The target was a MaoC-like domain-containing protein from the Parcubacteria group, possibly one domain of the full protein: MTHEYTPNTYVFDELTIGQSYEFTRVIKDTDIKIFSELTGDRNPLHVDSEYARTTQFGGVVAHGMLVSSLFSTLVGMYLPGKYCLYLSQDLQFRNPLRPNEEVRVHGKIISKHASLRIIEIRTVVFGANDKVMVDGLAKVKVLK

The starting binder was a nanobody (VHH) of 112 residues: EVQLVESGGGLVQAGGSLRLSCVASGIDIEYYAMAWYRQPPGNERDWVATIDRGGTSYADSVKGRFTVSRDNAKNTLYLQMNSLEPEDTATYYCWDGKSRIWGQGTLVTVSS

Co-folded model of the target and the binder:
Amino acid sequence: MTHEYTPNTYVFDELTIGQSYEFTRVIKDTDIKIFSELTGDRNPLHVDSEYARTTQFGGVVAHGMLVSSLFSTLVGMYLPGKYCLYLSQDLQFRNPLRPNEEVRVHGKIISKHASLRIIEIRTVVFGANDKVMVDGLAKVKVLK
Amino acid sequence: EVQLVESGGGLVQAGGSLRLSCVASGIDIEYYAMAWYRQPPGNERDWVATIDRGGTSYADSVKGRFTVSRDNAKNTLYLQMNSLEPEDTATYYCWDGKSRIWGQGTLVTVSS
């Protein structure tokens, strides 16, 4: 087992309000093609460069749901990691992401519910110059 | 058996600096998340900073003033604390993400 695939292992009492984590990722044009094939979302905005060029976006953009999928990595690997049960995710798609652009994925714990063992995480994907691409709220049960 | 031993705490005046150390044994700290937490007198333990293979993260209250680092050859985790404020007064604990144990803590007192 390589350490690069080992999730963090926070238990509920180790997590504090204001605790955060962030990482960077590039969503490649090949990732968009894979997501389109996997999910069946072949909307021309994501897969047809000729069509996308005619839209207000001027070219192909990543699926909002693909960009948002990076919150699964944040929650499932890092904050809290292994002992998470991902209950819900609110999403607001603020700005479209072009293929091959780097994003910064950020999560911050904004509340803890001790009796339910639930944390709420403000989840944001930032693009260039800290432009907000996706904003949302995760509710996560911490199983340990 | 994993052991974590914190040191470097003490009394310091506001605006001063202090460097905390956590010497680990029984674990190779290069491969696991390591963190600093602190417990102010009469309060719950708060997260301060984490270092893992993906990078470092900091609580908003310490960002820009504190730096977490590690020396893998010495198996030692560090917390450099600059521009200390009375609100930083706490017992500071080292934490390892593999065994999830705590050290004994080292007391930092920041006087006004």

The site comprised target loop residues between H3 and T16, strand residues G18 to R25 and K108, and helical residues E14 and Y78. Initially, the binder's CDR1 lay against target H3, its CDR2 against Y10 and Y21, and its CDR3 against T9 to E14, with further contacts from the framework. Numbering is sequential along each chain and follows no antibody scheme.

All structures, and the consequences of every mutation, were computational predictions rather than measurements. Each variant was made from and compared with the template, the best design up to that point.

## Y31F+G97S+R100K

The variant Y31F+G97S+R100K was predicted to bind worse than the starting design. In the template, Y31 of CDR1 rested on target H3. In CDR3, the G97 backbone hydrogen-bonded to target T9, while R100 lay against V11 and formed a salt bridge with E14. Lysine keeps the charge but offers fewer hydrogen bonds than arginine. However, the variant could not be placed reliably on the target, and no single mutation could be blamed.

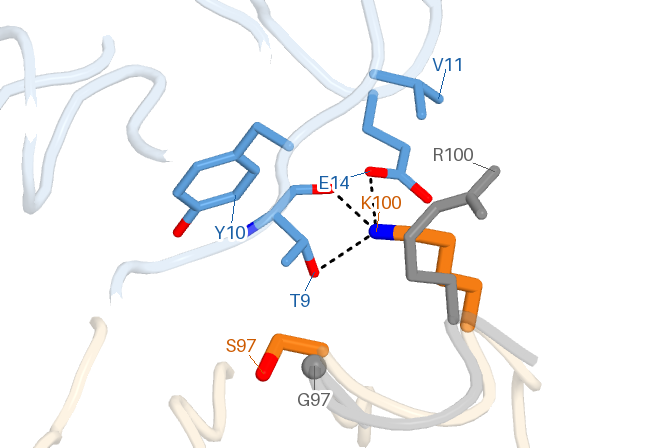
R100K and G97S beside target T9, Y10, V11 and E14, with old side chains in gray, new ones in orange and target residues in blue. Each close-up shows one of several predicted models, with close polar atoms joined by dashes; a bond that most other predictions lack is treated as absent in the text.

## D52T

D52T, in CDR2, was predicted to diminish binding. The aspartate had both packed against and hydrogen-bonded to target Y21, whereas the threonine variant gave no dependable binding arrangement. A neutral, branched side chain was probably a poor substitute for a carboxylate accepting a hydrogen bond.

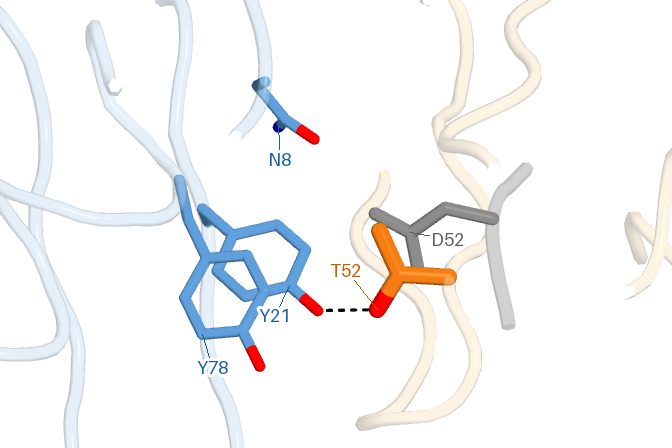
D52T with target N8, Y21 and Y78.

## G54R

The predicted effect of G54R was positive. Glycine at this CDR2 position only grazed target Y21, but arginine reached F23 and Y78. Its long chain and flat guanidinium group suit aromatic surfaces, so the gain plausibly came from covering rings that glycine could not reach. This variant became the template.

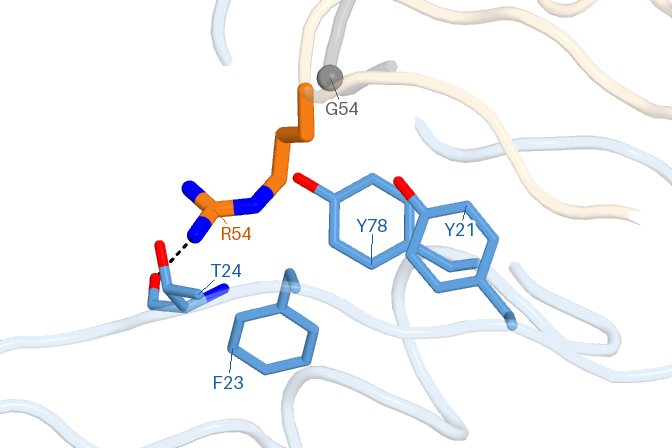
G54R with target Y21, F23, T24 and Y78.

## S57G

S57G was predicted to bind far better. Serine had hydrogen-bonded to the backbone of target E22, whereas glycine made only glancing contact with S20 and Y21. The gains appeared elsewhere in CDR2: the G55 backbone bonded to target Y21, T56 paired backbone to backbone with E22, and D52 packed against Y78.

Removing the side chain apparently let CDR2 settle along the target strand. This seemed to outweigh the loss of hydrogen bonds from binder Y37 and W95 to target E14, and from binder T50 to target Y10. S57G was carried forward alongside G54R.

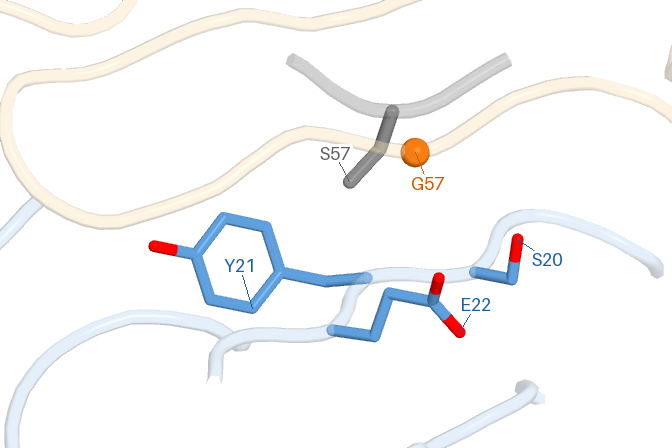
S57G with target S20, Y21 and E22.

## D52W

With D52W, the nanobody was predicted to bind far worse. By this stage D52 hydrogen-bonded to target N8 and Y21 and lay against Y21 and Y78. No credible complex emerged with tryptophan, which is much bulkier and cannot accept hydrogen bonds as a carboxylate does.

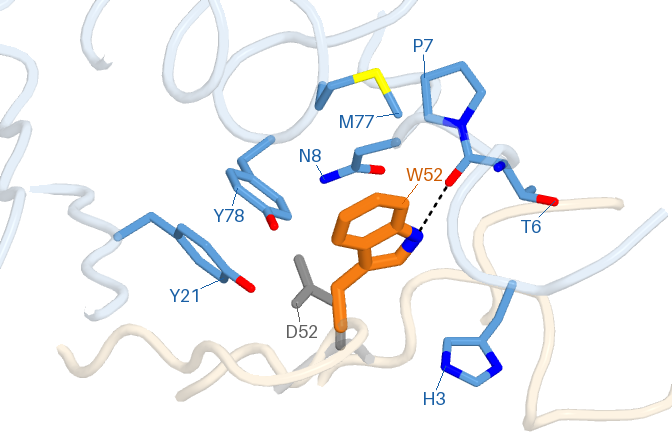
D52W with surrounding target residues, including N8, Y21 and Y78.

## D52Y

D52Y was predicted to diminish binding greatly. Tyrosine packed against target N8 and Y78 and bonded to the T6 backbone, but the aspartate's bond to N8 was gone and the bond to Y21 now came from the binder backbone.

Binder R54 also lost its packing on target F23 and Y78, and a hydrogen bond it had been making to the T24 backbone. New contacts from binder R53 to target H3 and Y78, and from R100 to T9, did not compensate. The ring probably displaced the loop.

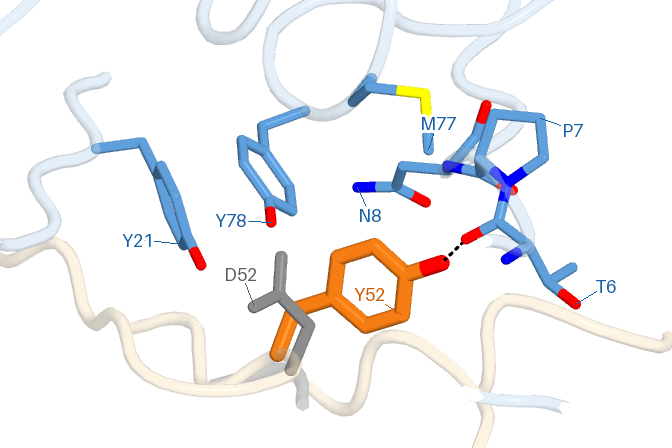
D52Y with nearby target residues, including T6, N8, Y21 and Y78.

## D52S

For D52S, the predicted effect was strongly negative. Serine kept a hydrogen bond and packing with target Y21 but no longer reached N8 or Y78. Binder T50 regained its bond to target Y10, yet R54 again let go of F23 and T24. Since smaller and larger replacements both fared poorly, bulk alone was not the explanation. Aspartate's length and polar tip probably anchored CDR2 together.

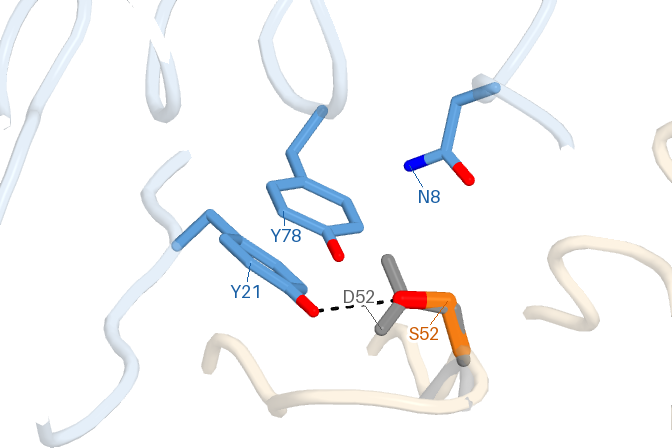
D52S with target N8, Y21 and Y78.

## A33N+R53E+T56K

A33N+R53E+T56K was predicted to boost binding. In CDR1, alanine had scarcely reached target N8 and Y10, whereas asparagine packed against N8 and hydrogen-bonded to Y10. In CDR2, R53 had lain against target E4, while glutamate lay against Y5 and Y78 and bonded to the latter. K56 preserved the backbone pairing with target E22.

Both the amide and the carboxylate are good partners for tyrosine hydroxyls, which may explain the gain, although this variant did not separate the contributions. All three mutations entered the template.

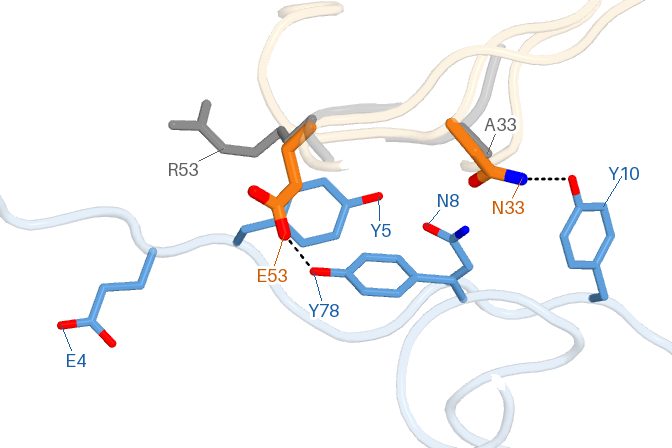
R53E and A33N with target E4, Y5, N8, Y10 and Y78.

## N33G

The N33G variant was predicted to bind worse. Glycine gave up the contacts with target N8 and Y10 and instead bonded through its backbone to Y5. Binder Y31 and Y32 picked up contacts with target T6, and Y37 recovered its bond to the E14 backbone. These additions did not offset the change, suggesting that the asparagine side chain was useful in its own right.

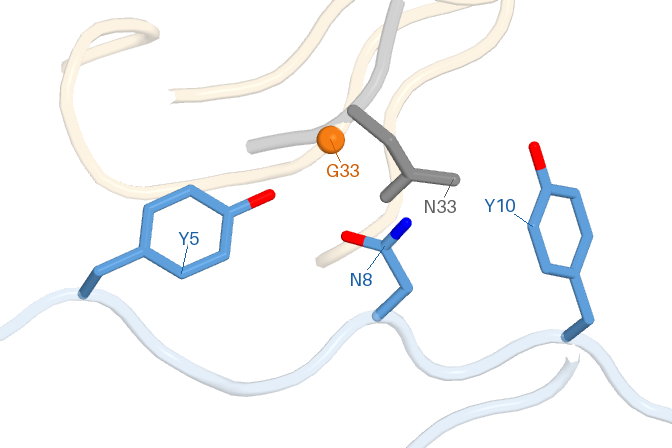
N33G with target Y5, N8 and Y10.

## Y58S

Y58S had a negative predicted effect. This CDR2 residue hydrogen-bonded to target S20 through its backbone, both before and after mutation. Further away, binder W47 gained packing on target G18, while E53 lost its bond and packing with Y78. The local contacts did not explain the result, but the tyrosine may have supported the shape of the loop.

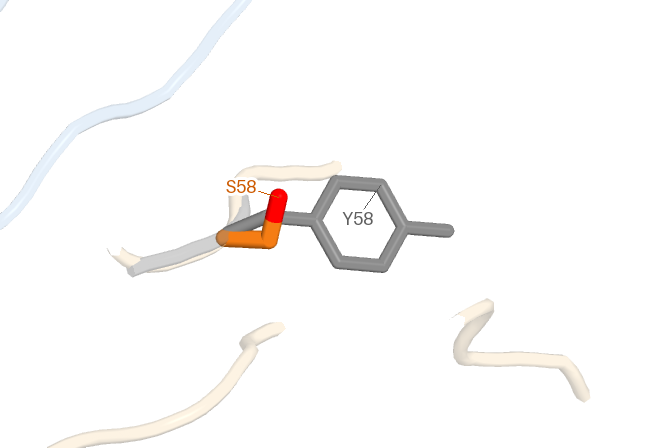
Y58S, with no target residue close enough to be drawn.

## Y31W

Y31W left predicted binding essentially unchanged. Tyrosine had rested on target H3, and the larger indole extended over E4 and Y5 as well. Extra coverage near the target's N terminus thus brought no evident benefit, and Y31 was retained.

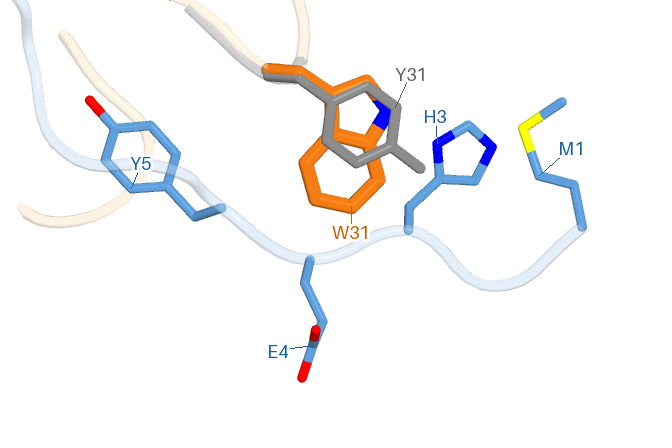
Y31W with target M1, H3, E4 and Y5.

## G57W

G57W was predicted to diminish binding sharply. Glycine had only brushed target S20 and Y21, and with tryptophan the complex could not be modelled with confidence. As with the earlier removal of serine, this suggested that the light contact reflected a close backbone approach with little room to fill.

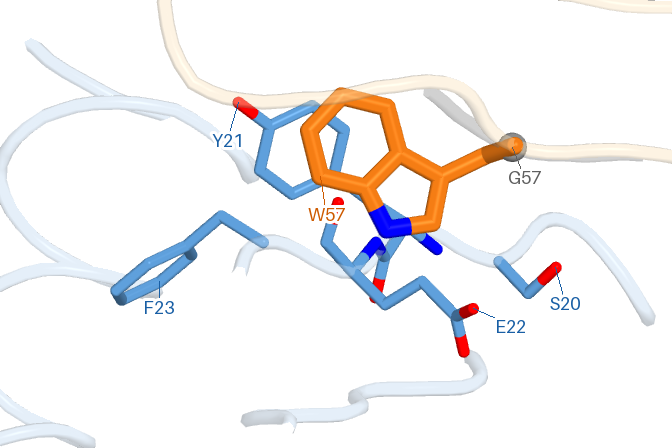
G57W laid onto the template's pose, with target S20, Y21, E22 and F23.

## R100Y

R100Y was predicted to bind far worse. In the template, this CDR3 arginine hydrogen-bonded to target T9, including its backbone, and both packed against and formed a salt bridge with E14. The tyrosine variant had no reliable placement. A neutral ring cannot pair with the glutamate's charge or donate several hydrogen bonds at once, which probably accounted for the loss.

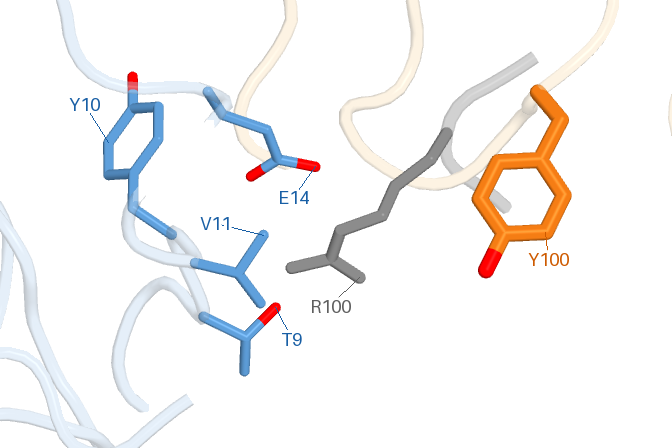
R100Y laid onto the template's pose, with target T9, Y10, V11 and E14.

## N33L+E53V+G57P

The predicted effect of N33L+E53V+G57P was strongly negative, and the resulting complex was uncertain. Leucine and valine removed the polar groups with which binder N33 and E53 had bonded to target Y10 and Y78. Proline meanwhile replaced the flexible glycine beside target S20 and Y21. Any of these could have contributed.

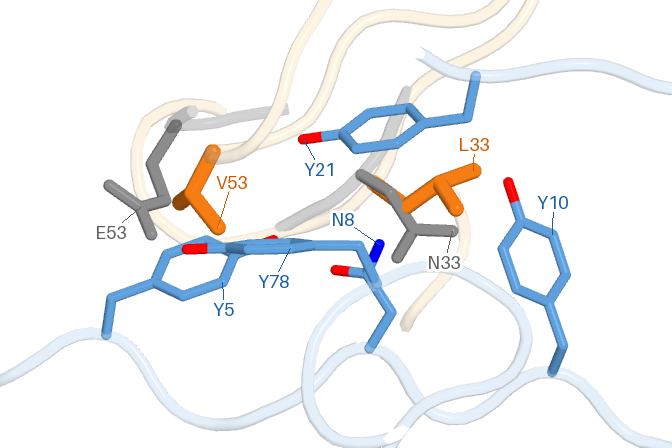
E53V and N33L laid onto the template's pose, with target Y5, N8, Y10, Y21 and Y78.

## G55R+W95Y+R100E

G55R+W95Y+R100E was predicted to bind much worse. Binder G55 had bonded through its backbone to target Y21, W95 had covered Y10 and E14, and R100 had engaged T9 and E14. No trustworthy arrangement was obtained for the variant. Repulsion between the new glutamate and target E14 was a plausible cause, but crowding at position 55 or the smaller ring at 95 could not be excluded.

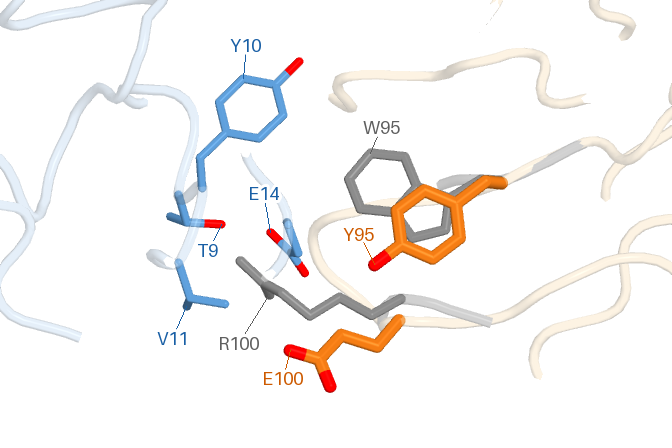
R100E and W95Y laid onto the template's pose, with target T9, Y10, V11 and E14.

## G57P

On its own, G57P was predicted to diminish binding severely. The glycine's close approach to target S20 and Y21 gave way to a complex that could not be confidently positioned. Proline adds bulk and restricts the backbone, probably disrupting the neighbouring strand contacts. This mutation could therefore have sufficed for the loss with N33L+E53V+G57P, leaving the other two changes unresolved.

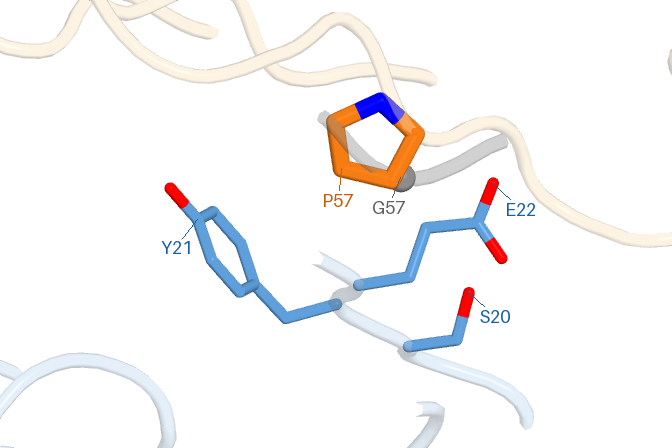
G57P with target S20, Y21 and E22.

## Y31H+Y32F+R54P

Y31H+Y32F+R54P was predicted to bind worse. Histidine kept the packing on target H3 and added a hydrogen bond to it, while phenylalanine lost the faint contact of binder Y32 with target H3 and Y5. Proline still touched target Y78 but lacked arginine's contacts with F23 and T24, and binder D52 and E53 both withdrew from Y78. This pointed to a disturbed CDR2, although R54P was not tested alone.

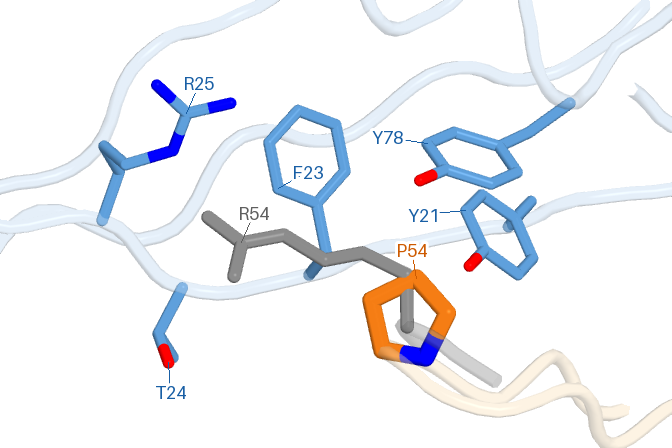
R54P with target Y21, F23, T24, R25 and Y78.

## The resulting design and the target's preferences

The best design overall carried A33N+R53E+G54R+T56K+S57G. It had a confidently modelled interface and was predicted to bind far better than the starting nanobody.

Its sequence was: EVQLVESGGGLVQAGGSLRLSCVASGIDIEYYNMAWYRQPPGNERDWVATIDERGKGYADSVKGRFTVSRDNAKNTLYLQMNSLEPEDTATYYCWDGKSRIWGQGTLVTVSS

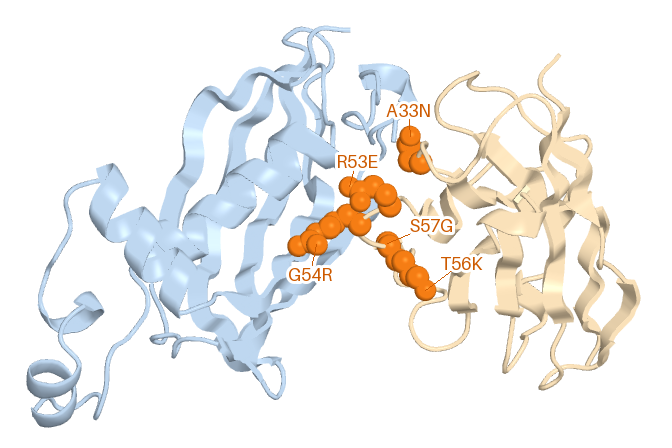
The whole final complex, with the target in pale blue, the binder in pale orange and side chains that differ from the start as orange spheres.

The predictions favored a CDR2 lying close along target S20 to E22, with backbone hydrogen bonds from binder positions 55, 56 and 58 and glycine at 57. Around the target's aromatic residues, they favored aspartate at 52 to link N8 and Y21, arginine at 54 to cover F23 and Y78, and asparagine at 33 to bond with Y10. Glutamate at 53 bonded to Y78, but neither it nor lysine at 56 was assessed alone.

Arginine at 100 was preferred opposite target T9 and E14. Binder W47 against target Q19 and S20, W95 against Y10 and E14, and the salt bridge from D60 to K108 also belonged to the final interface, though their individual importance was untested.

The predictions argued against any tested side chain at 57, replacing D52, removing the positive charge at 100, or trimming N33 or Y58, while a larger ring at 31 offered no advantage. Overall, they favored a close backbone fit with well-placed polar groups over added hydrophobic bulk.